The starting design is a nanobody directed at the plasmid maintenance system killer protein of Terriglobus roseus. It sits against a partly helical patch of the target, using all three CDRs and part of its framework.

Target sequence: MTWARLAINCAAAEQVNLSLTRVALHATVEGVIGSFRHAGLEKFFKSGSKAGIQPAHASRLELQLGVLNAAEGPEDMAVPGWKLHALQGKLRGHYAVSVNGNWRMVFAFDGTDAILVDYSDYH

Starting nanobody: DVQLQASGGGSVQAGGSLRLSCVASQNIFSRNPYGWYRQVPGSQRERVALIIAGLARYAGSVEGRFTISRDNAKNSIYLQMNNLKPEDSAVYYCRARKRGSYWGQGTQVTVSS

In silico complex, binder last:
Amino acid sequence: MTWARLAINCAAAEQVNLSLTRVALHATVEGVIGSFRHAGLEKFFKSGSKAGIQPAHASRLELQLGVLNAAEGPEDMAVPGWKLHALQGKLRGHYAVSVNGNWRMVFAFDGTDAILVDYSDYH
Amino acid sequence: DVQLQASGGGSVQAGGSLRLSCVASQNIFSRNPYGWYRQVPGSQRERVALIIAGLARYAGSVEGRFTISRDNAKNSIYLQMNNLKPEDSAVYYCRARKRGSYWGQGTQVTVSS
Repeated sequence: MTWARLAINCAAAEQVNLSLTRVALHATVEGVIGSFRHAGLEKFFKSGSKAGIQPAHASRLELQLGVLNAAEGPEDMAVPGWKLHALQGKLRGHYAVSVNGNWRMVFAFDGTDAILVDYSDYH
Repeated sequence: DVQLQASGGGSVQAGGSLRLSCVASQNIFSRNPYGWYRQVPGSQRERVALIIAGLARYAGSVEGRFTISRDNAKNSIYLQMNNLKPEDSAVYYCRARKRGSYWGQGTQVTVSS
């Protein structure tokens, strides 16, 4: 948990490589996914590993994550068939899109950045 | 590393047309979201057109007048701007998103009455 490799200063280094920390340059990245709640989904997004997700969902998740990474707000996730909707209760301020069956991708926004991205089965 | 180069700006009378071009140093547009943004000095940059998940989304002020398109063989995207208005005057930037953002340098569009 110790700062999962973020970088620090505007040194180019962080390419974001698969291992780093945080800097002013990194802090100015707008309209990106800033954090995940689901570790398997985060690993899938960053490395392509399917170990922490259902492999049958990989194509859909890749598309949805690519869109979410470019989104500047929840309305950008309003893609036909994705059933974008706002969540209520404990997840107020979050949104969900349908992955497959009962599975959802859940997220919120902090400004233009997607945050707290999760992937779970709704029973 | 991907570099984007925007061009095609210029001066035109109201009601005229321009086509902006943006060339990438490698194939980035075929599998990633991309779009056009514009900025007037002293204002925040405004999204003009976005292709995301194969869907085109336009700012309301340009819908029906502007069209975004892509030519994969040339690693290029375009913004066709018709029926231009003085309010469309701005520096226009192209953008592609692949994990991070890649921005072209701006190209100035000036529409005079």

Residues are numbered sequentially along each chain, not by an antibody scheme. All structures here are computed, and effects on binding are judged from those models rather than measured.

Binder P33 in CDR1 rests on target A70. In CDR2, I52 lies against target V67 and A70, L55 covers target V79 and P80, and R57 hydrogen-bonds to the backbone of target E75 and A78. Framework R47 forms a salt bridge with target D76, while framework Y37 and CDR3's R95 both engage target E72. Binder R97, also in CDR3, lies against target G31 and A70 and hydrogen-bonds to the backbone of target N69. This design is the first parent sequence, and each variant is compared with the parent current at the time.

The variant Y34->M, A56->L, R97->K is predicted to stabilize the complex. Positions 34 (CDR1) and 56 (CDR2) have no lasting contact before or after. In a shifted pose, the lysine keeps the hydrogen bond to target N69 and adds a salt bridge to target E30 and a hydrogen bond to the backbone of target G31. The shorter side chain may place its charge better, though its effect is not isolated. All three replacements enter the parent sequence.

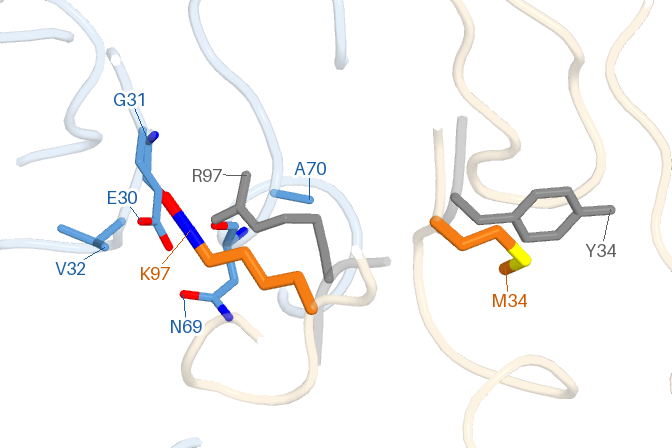
R97->K and Y34->M near target E30, G31, N69 and A70, with old side chains gray, new ones orange and target residues blue. Only one of the repeated predictions is pictured each time, with dashes for its possible hydrogen bonds; the discussion ignores those that don't recur across predictions.

Combining A53->G in CDR2 with S101->H in CDR3 is predicted to destabilize the complex severely. The alanine only grazes target V67 and V79, and the serine hydrogen-bonds to target E30. The variant cannot be placed reliably, so loss of that bond and a looser CDR2 are only possible explanations. The parent is kept.

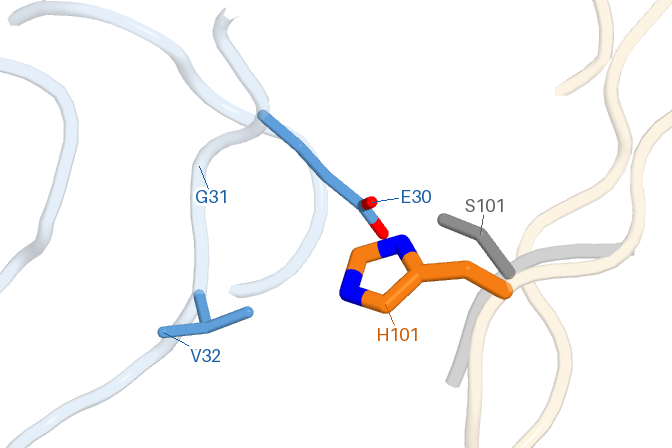
S101->H overlaid on the parent's pose, beside target E30, G31 and V32.

With P33->Q, I52->L and R95->Y, the prediction is a strongly destabilized complex. In the parent, these binder residues meet target A70, V67 and the acidic pair E30 and E72, respectively. No dependable pose emerges. Tyrosine cannot reproduce the arginine's two salt bridges, which may contribute, and the replacements are dropped.

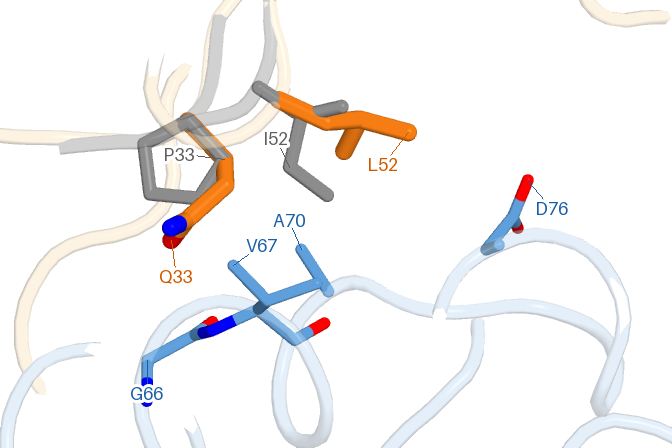
I52->L and P33->Q overlaid on the parent's pose, near target G66, V67, A70 and D76.

S30->T, I52->F and R99->D together are predicted to destabilize the complex. Position 30 in CDR1 stays out of contact, while the phenylalanine extends coverage from target V67 to L63 and G66. Position 99 in CDR3 loses its backbone hydrogen bond to target N69. As the pose shifts, binder R31 gains a salt bridge to target E62, but binder Y37 releases target E72. The losses may outweigh the gains, and the parent stands.

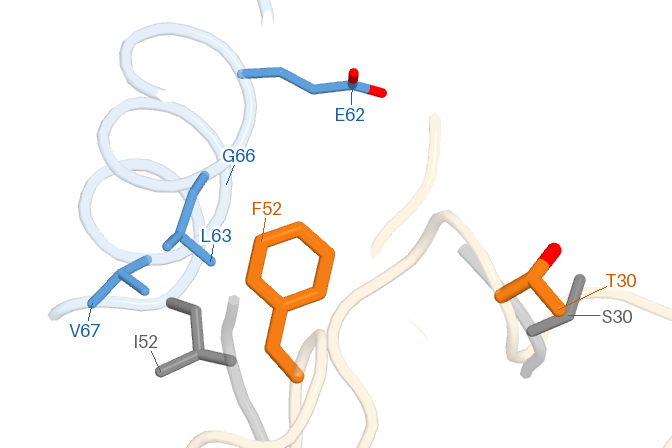
I52->F and S30->T with target E62, L63, G66 and V67, the old binder overlaid on the new pose.

Destabilization is also predicted for F29->S, R57->I and R99->D. The nanobody binds in a different pose, with S29 in CDR1 brushing target E62 and I57 lying on target W3. The arginines' hydrogen bonds to target E75, A78 and N69 are gone. Both variants carrying D99 fare worse, perhaps because an acid suits this acidic site poorly, but neither isolates it. Nothing is carried forward.

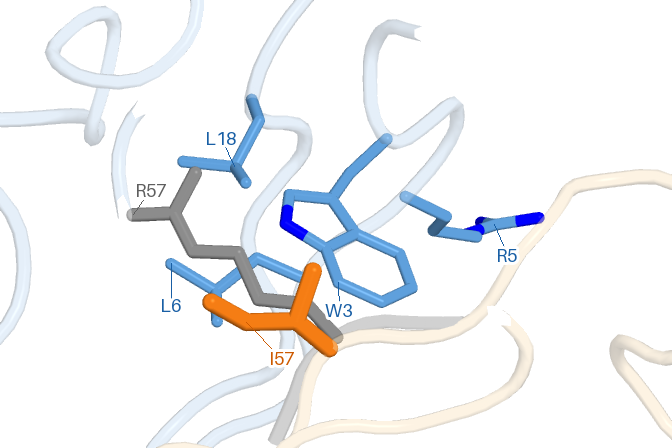
R57->I with target W3, R5, L6 and L18, the old binder overlaid on the new pose.

Three CDR2 replacements, I52->Y, A53->L and R57->V, are predicted to stabilize the complex greatly. The tyrosine lies over target L63 and G66, where glycine's lack of a side chain leaves room for a flat ring. The leucine reaches target E62 and L63, and the valine trades backbone hydrogen bonds for nonpolar contact with target V79. The pose shifts, with binder R45 now pairing with target E72 and binder R47 exchanging its salt bridge to target D76 for a hydrogen bond to that residue's backbone. Broader hydrophobic burial probably explains the gain, and this variant becomes the parent sequence.

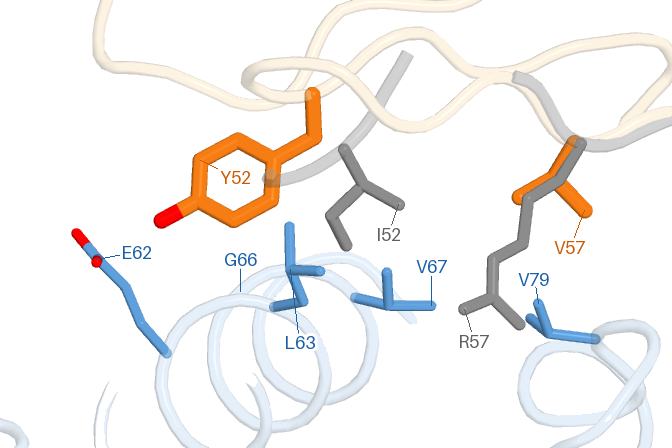
I52->Y and R57->V with target E62, L63, G66, V67 and V79, the old binder overlaid on the new pose.

The pair L50->W and K97->Q is predicted to destabilize the complex sharply. In a different pose, the CDR2 tryptophan presses on target V67, which the leucine only skims. The glutamine makes just glancing contacts and none of the lysine's hydrogen bonds to target G31 and N69. Added bulk, lost charge or both could be responsible. The parent is unchanged.

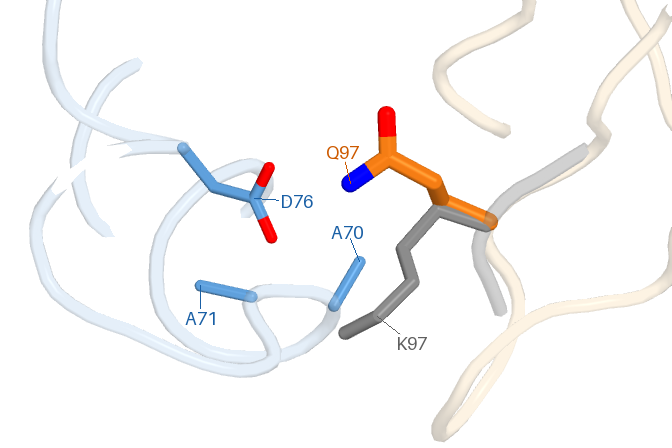
K97->Q with target A70, A71 and D76, the old binder overlaid on the new pose.

L53->F with G100->F in CDR3 gives a complex predicted to be less stable. The pose shifts, yet position 53 still meets target E62 and L63, and position 100 still only grazes target T28. The contacts do not explain the decline, and neither ring is kept.

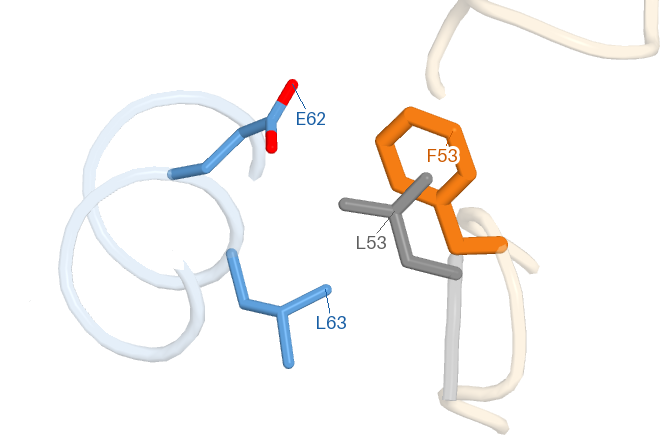
L53->F beside target E62 and L63.

Y52->F and G100->N are predicted to leave stability essentially unchanged. Phenylalanine covers target L63 and G66 as tyrosine does, and the asparagine finds no steady partner. This suggests that the ring matters more than its hydroxyl. The parent retains Y52 and G100.

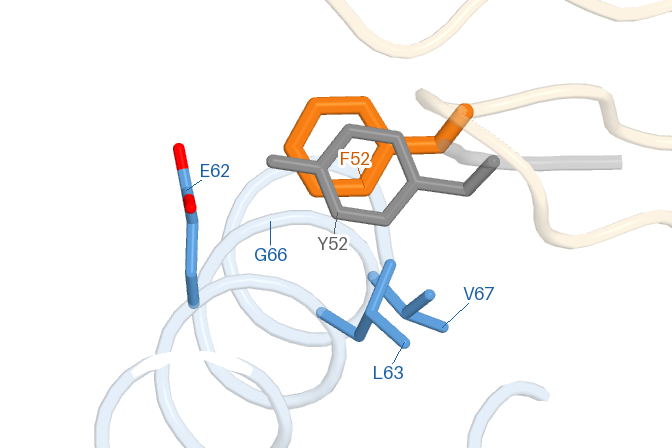
Y52->F beside target E62, L63, G66 and V67.

A large destabilization is predicted for L55->I, R95->T and G100->D. The pose changes, and position 55 moves from target W82 to V79. Threonine loses the arginine's hold on target A70, including a backbone hydrogen bond, plausibly because it is too short. The aspartate only brushes target F45 and N69. The variant is set aside.

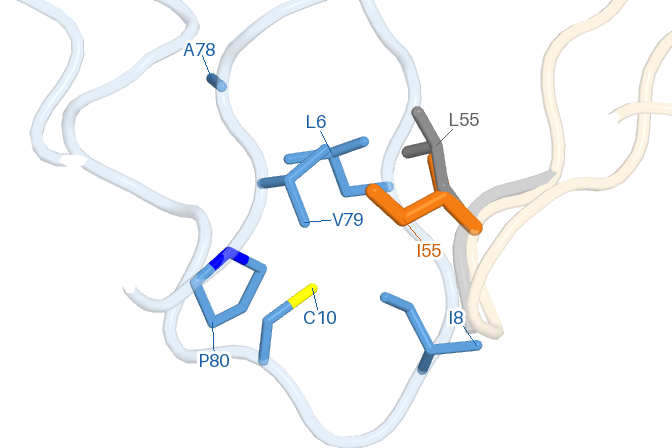
L55->I with target L6, I8, A78, V79 and P80, the old binder overlaid on the new pose.

Y52->R, L53->N and R95->N are predicted to destabilize the complex heavily. No trustworthy pose is available to inspect. The replacements put polar groups where the parent covers target L63 and remove the arginine bonded to target A70, so they probably disturb two parts of the interface at once. The parent stays.

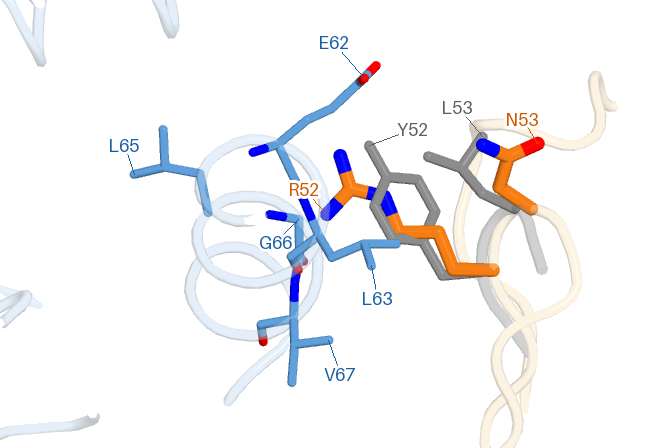
Y52->R and L53->N overlaid on the parent's pose, near target E62, L63, G66 and V67.

For L55->Y, S101->G and Y102->H, the predicted complex is again far less stable. In the parent, L55 rests on target W82, S101 skims target T28 and E30, and Y102 in CDR3 has no regular partner. Tyrosine might crowd the W82 site, but the variant's placement is too uncertain to tell. None of the three is adopted.

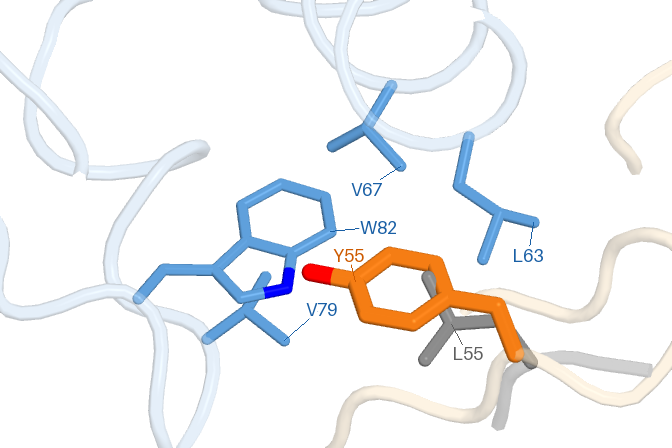
L55->Y overlaid on the parent's pose, near target L63, V67, V79 and W82.

V57->L plus R95->L is predicted to cause a major destabilization. L57 keeps target V79 and adds W3, but in a different pose, where L95 has no stable contact. Leucine cannot donate the arginine's hydrogen bond to target A70, which may be part of the cost. The parent is retained.

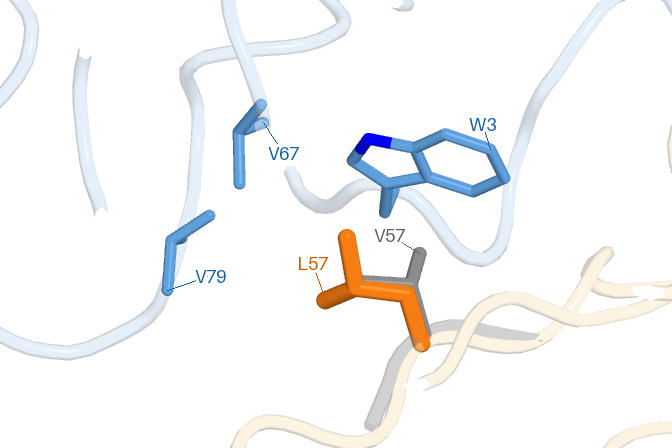
V57->L with target W3, V67 and V79, the old binder overlaid on the new pose.

The replacements L50->Y and V57->G are predicted to destabilize the complex substantially. The nanobody settles differently, with the tyrosine against target W3 and A70. Glycine has no side chain to cover target V79 and only grazes target W3, A4 and L6. As with tryptophan, a large ring at position 50 accompanies a changed pose, though neither is tested alone. Both replacements are discarded.

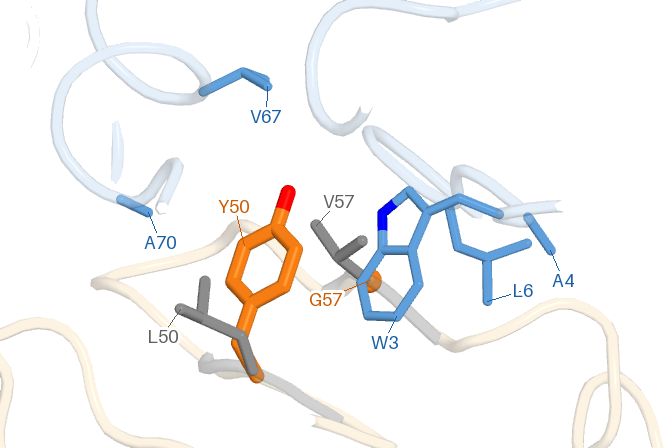
L50->Y and V57->G with target W3, A4, L6, V67 and A70, the old binder overlaid on the new pose.

P33->A with V57->I is predicted to destabilize the complex. Alanine loosens the proline's contact with target G66 and A70, while isoleucine reaches target V67 as well as V79. In the shifted pose, binder R95 takes over target E72 from binder R45, and binder K97 loses its hydrogen bonds to the backbone of target G31 and N69. Small changes in shape thus seem to disturb polar contacts elsewhere. The parent keeps P33 and V57.

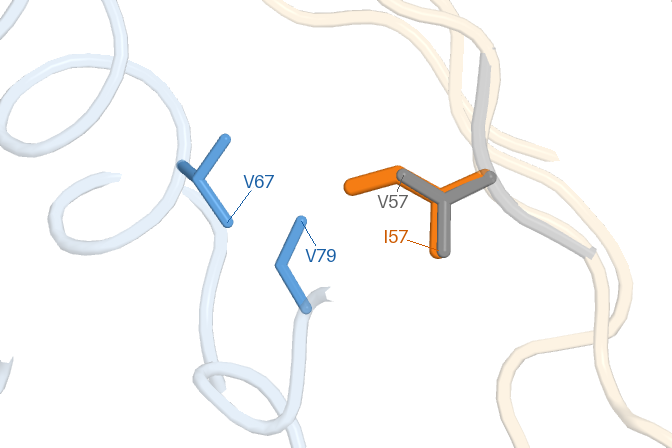
V57->I with target V67 and V79, the old binder overlaid on the new pose.

F29->S and G100->R are predicted to stabilize the complex. Position 29 has no steady contact in either form, whereas the arginine turns a marginal touch on target T28 into a salt bridge with target E30. The pose shifts so that binder R31 pairs with target E62 and binder L50 settles on target V67, although binder P33 leaves target G66. The new charge pairs are a likely source of the gain, and both replacements are kept.

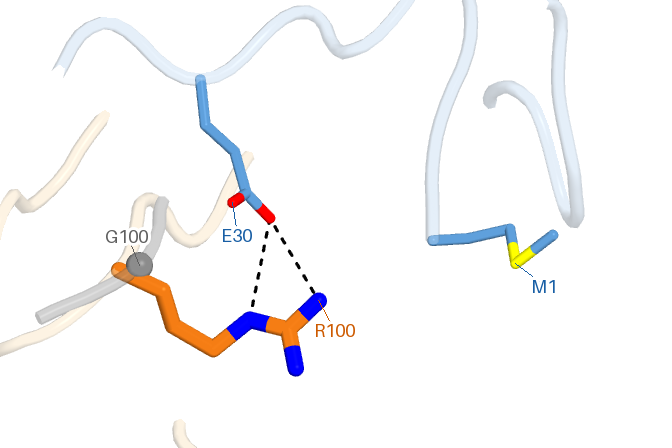
G100->R with target M1 and E30, the old binder overlaid on the new pose.

This variant is the best design overall. It carries F29->S, Y34->M, I52->Y, A53->L, A56->L, R57->V, R97->K and G100->R. Its interface is modelled with confidence, and its complex is predicted to be far more stable than the starting one.

Final nanobody: DVQLQASGGGSVQAGGSLRLSCVASQNISSRNPMGWYRQVPGSQRERVALIYLGLLVYAGSVEGRFTISRDNAKNSIYLQMNNLKPEDSAVYYCRAKKRRSYWGQGTQVTVSS

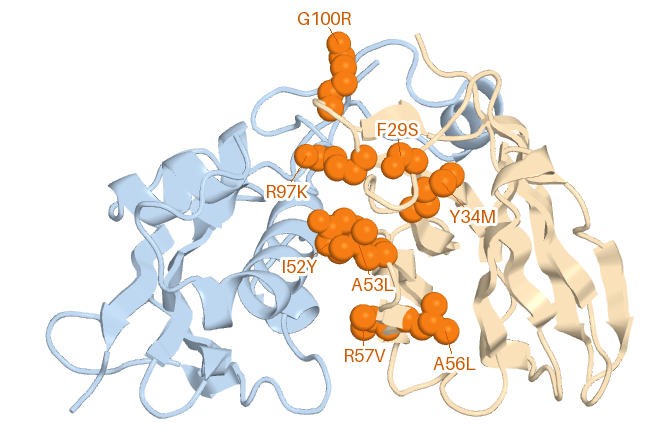
The whole final complex, with the target pale blue, the binder pale orange and side chains that differ from the start as orange spheres.

The predictions favor a hydrophobic CDR2 across target L63, G66, V67, V79 and W82. That means an aromatic ring at binder position 52, where tyrosine also hydrogen-bonds to the backbone of target E62, leucines at 50, 53 and 55, and a compact valine at 57. Proline at binder position 33 covers target A70. Around this core they favor long, basic binder side chains: R31, R47 and R100 pair with target E62, D76 and E30, respectively, while R95 and K97 hydrogen-bond to the backbone of target A70 and N69.

The predictions argue against replacing binder R95 or K97 with neutral residues, adding acids at 99 or 100, putting large rings at 50, 53 or 55, or making 52 and 53 strongly polar. These cautions come from combined replacements, so each is tentative for any single position.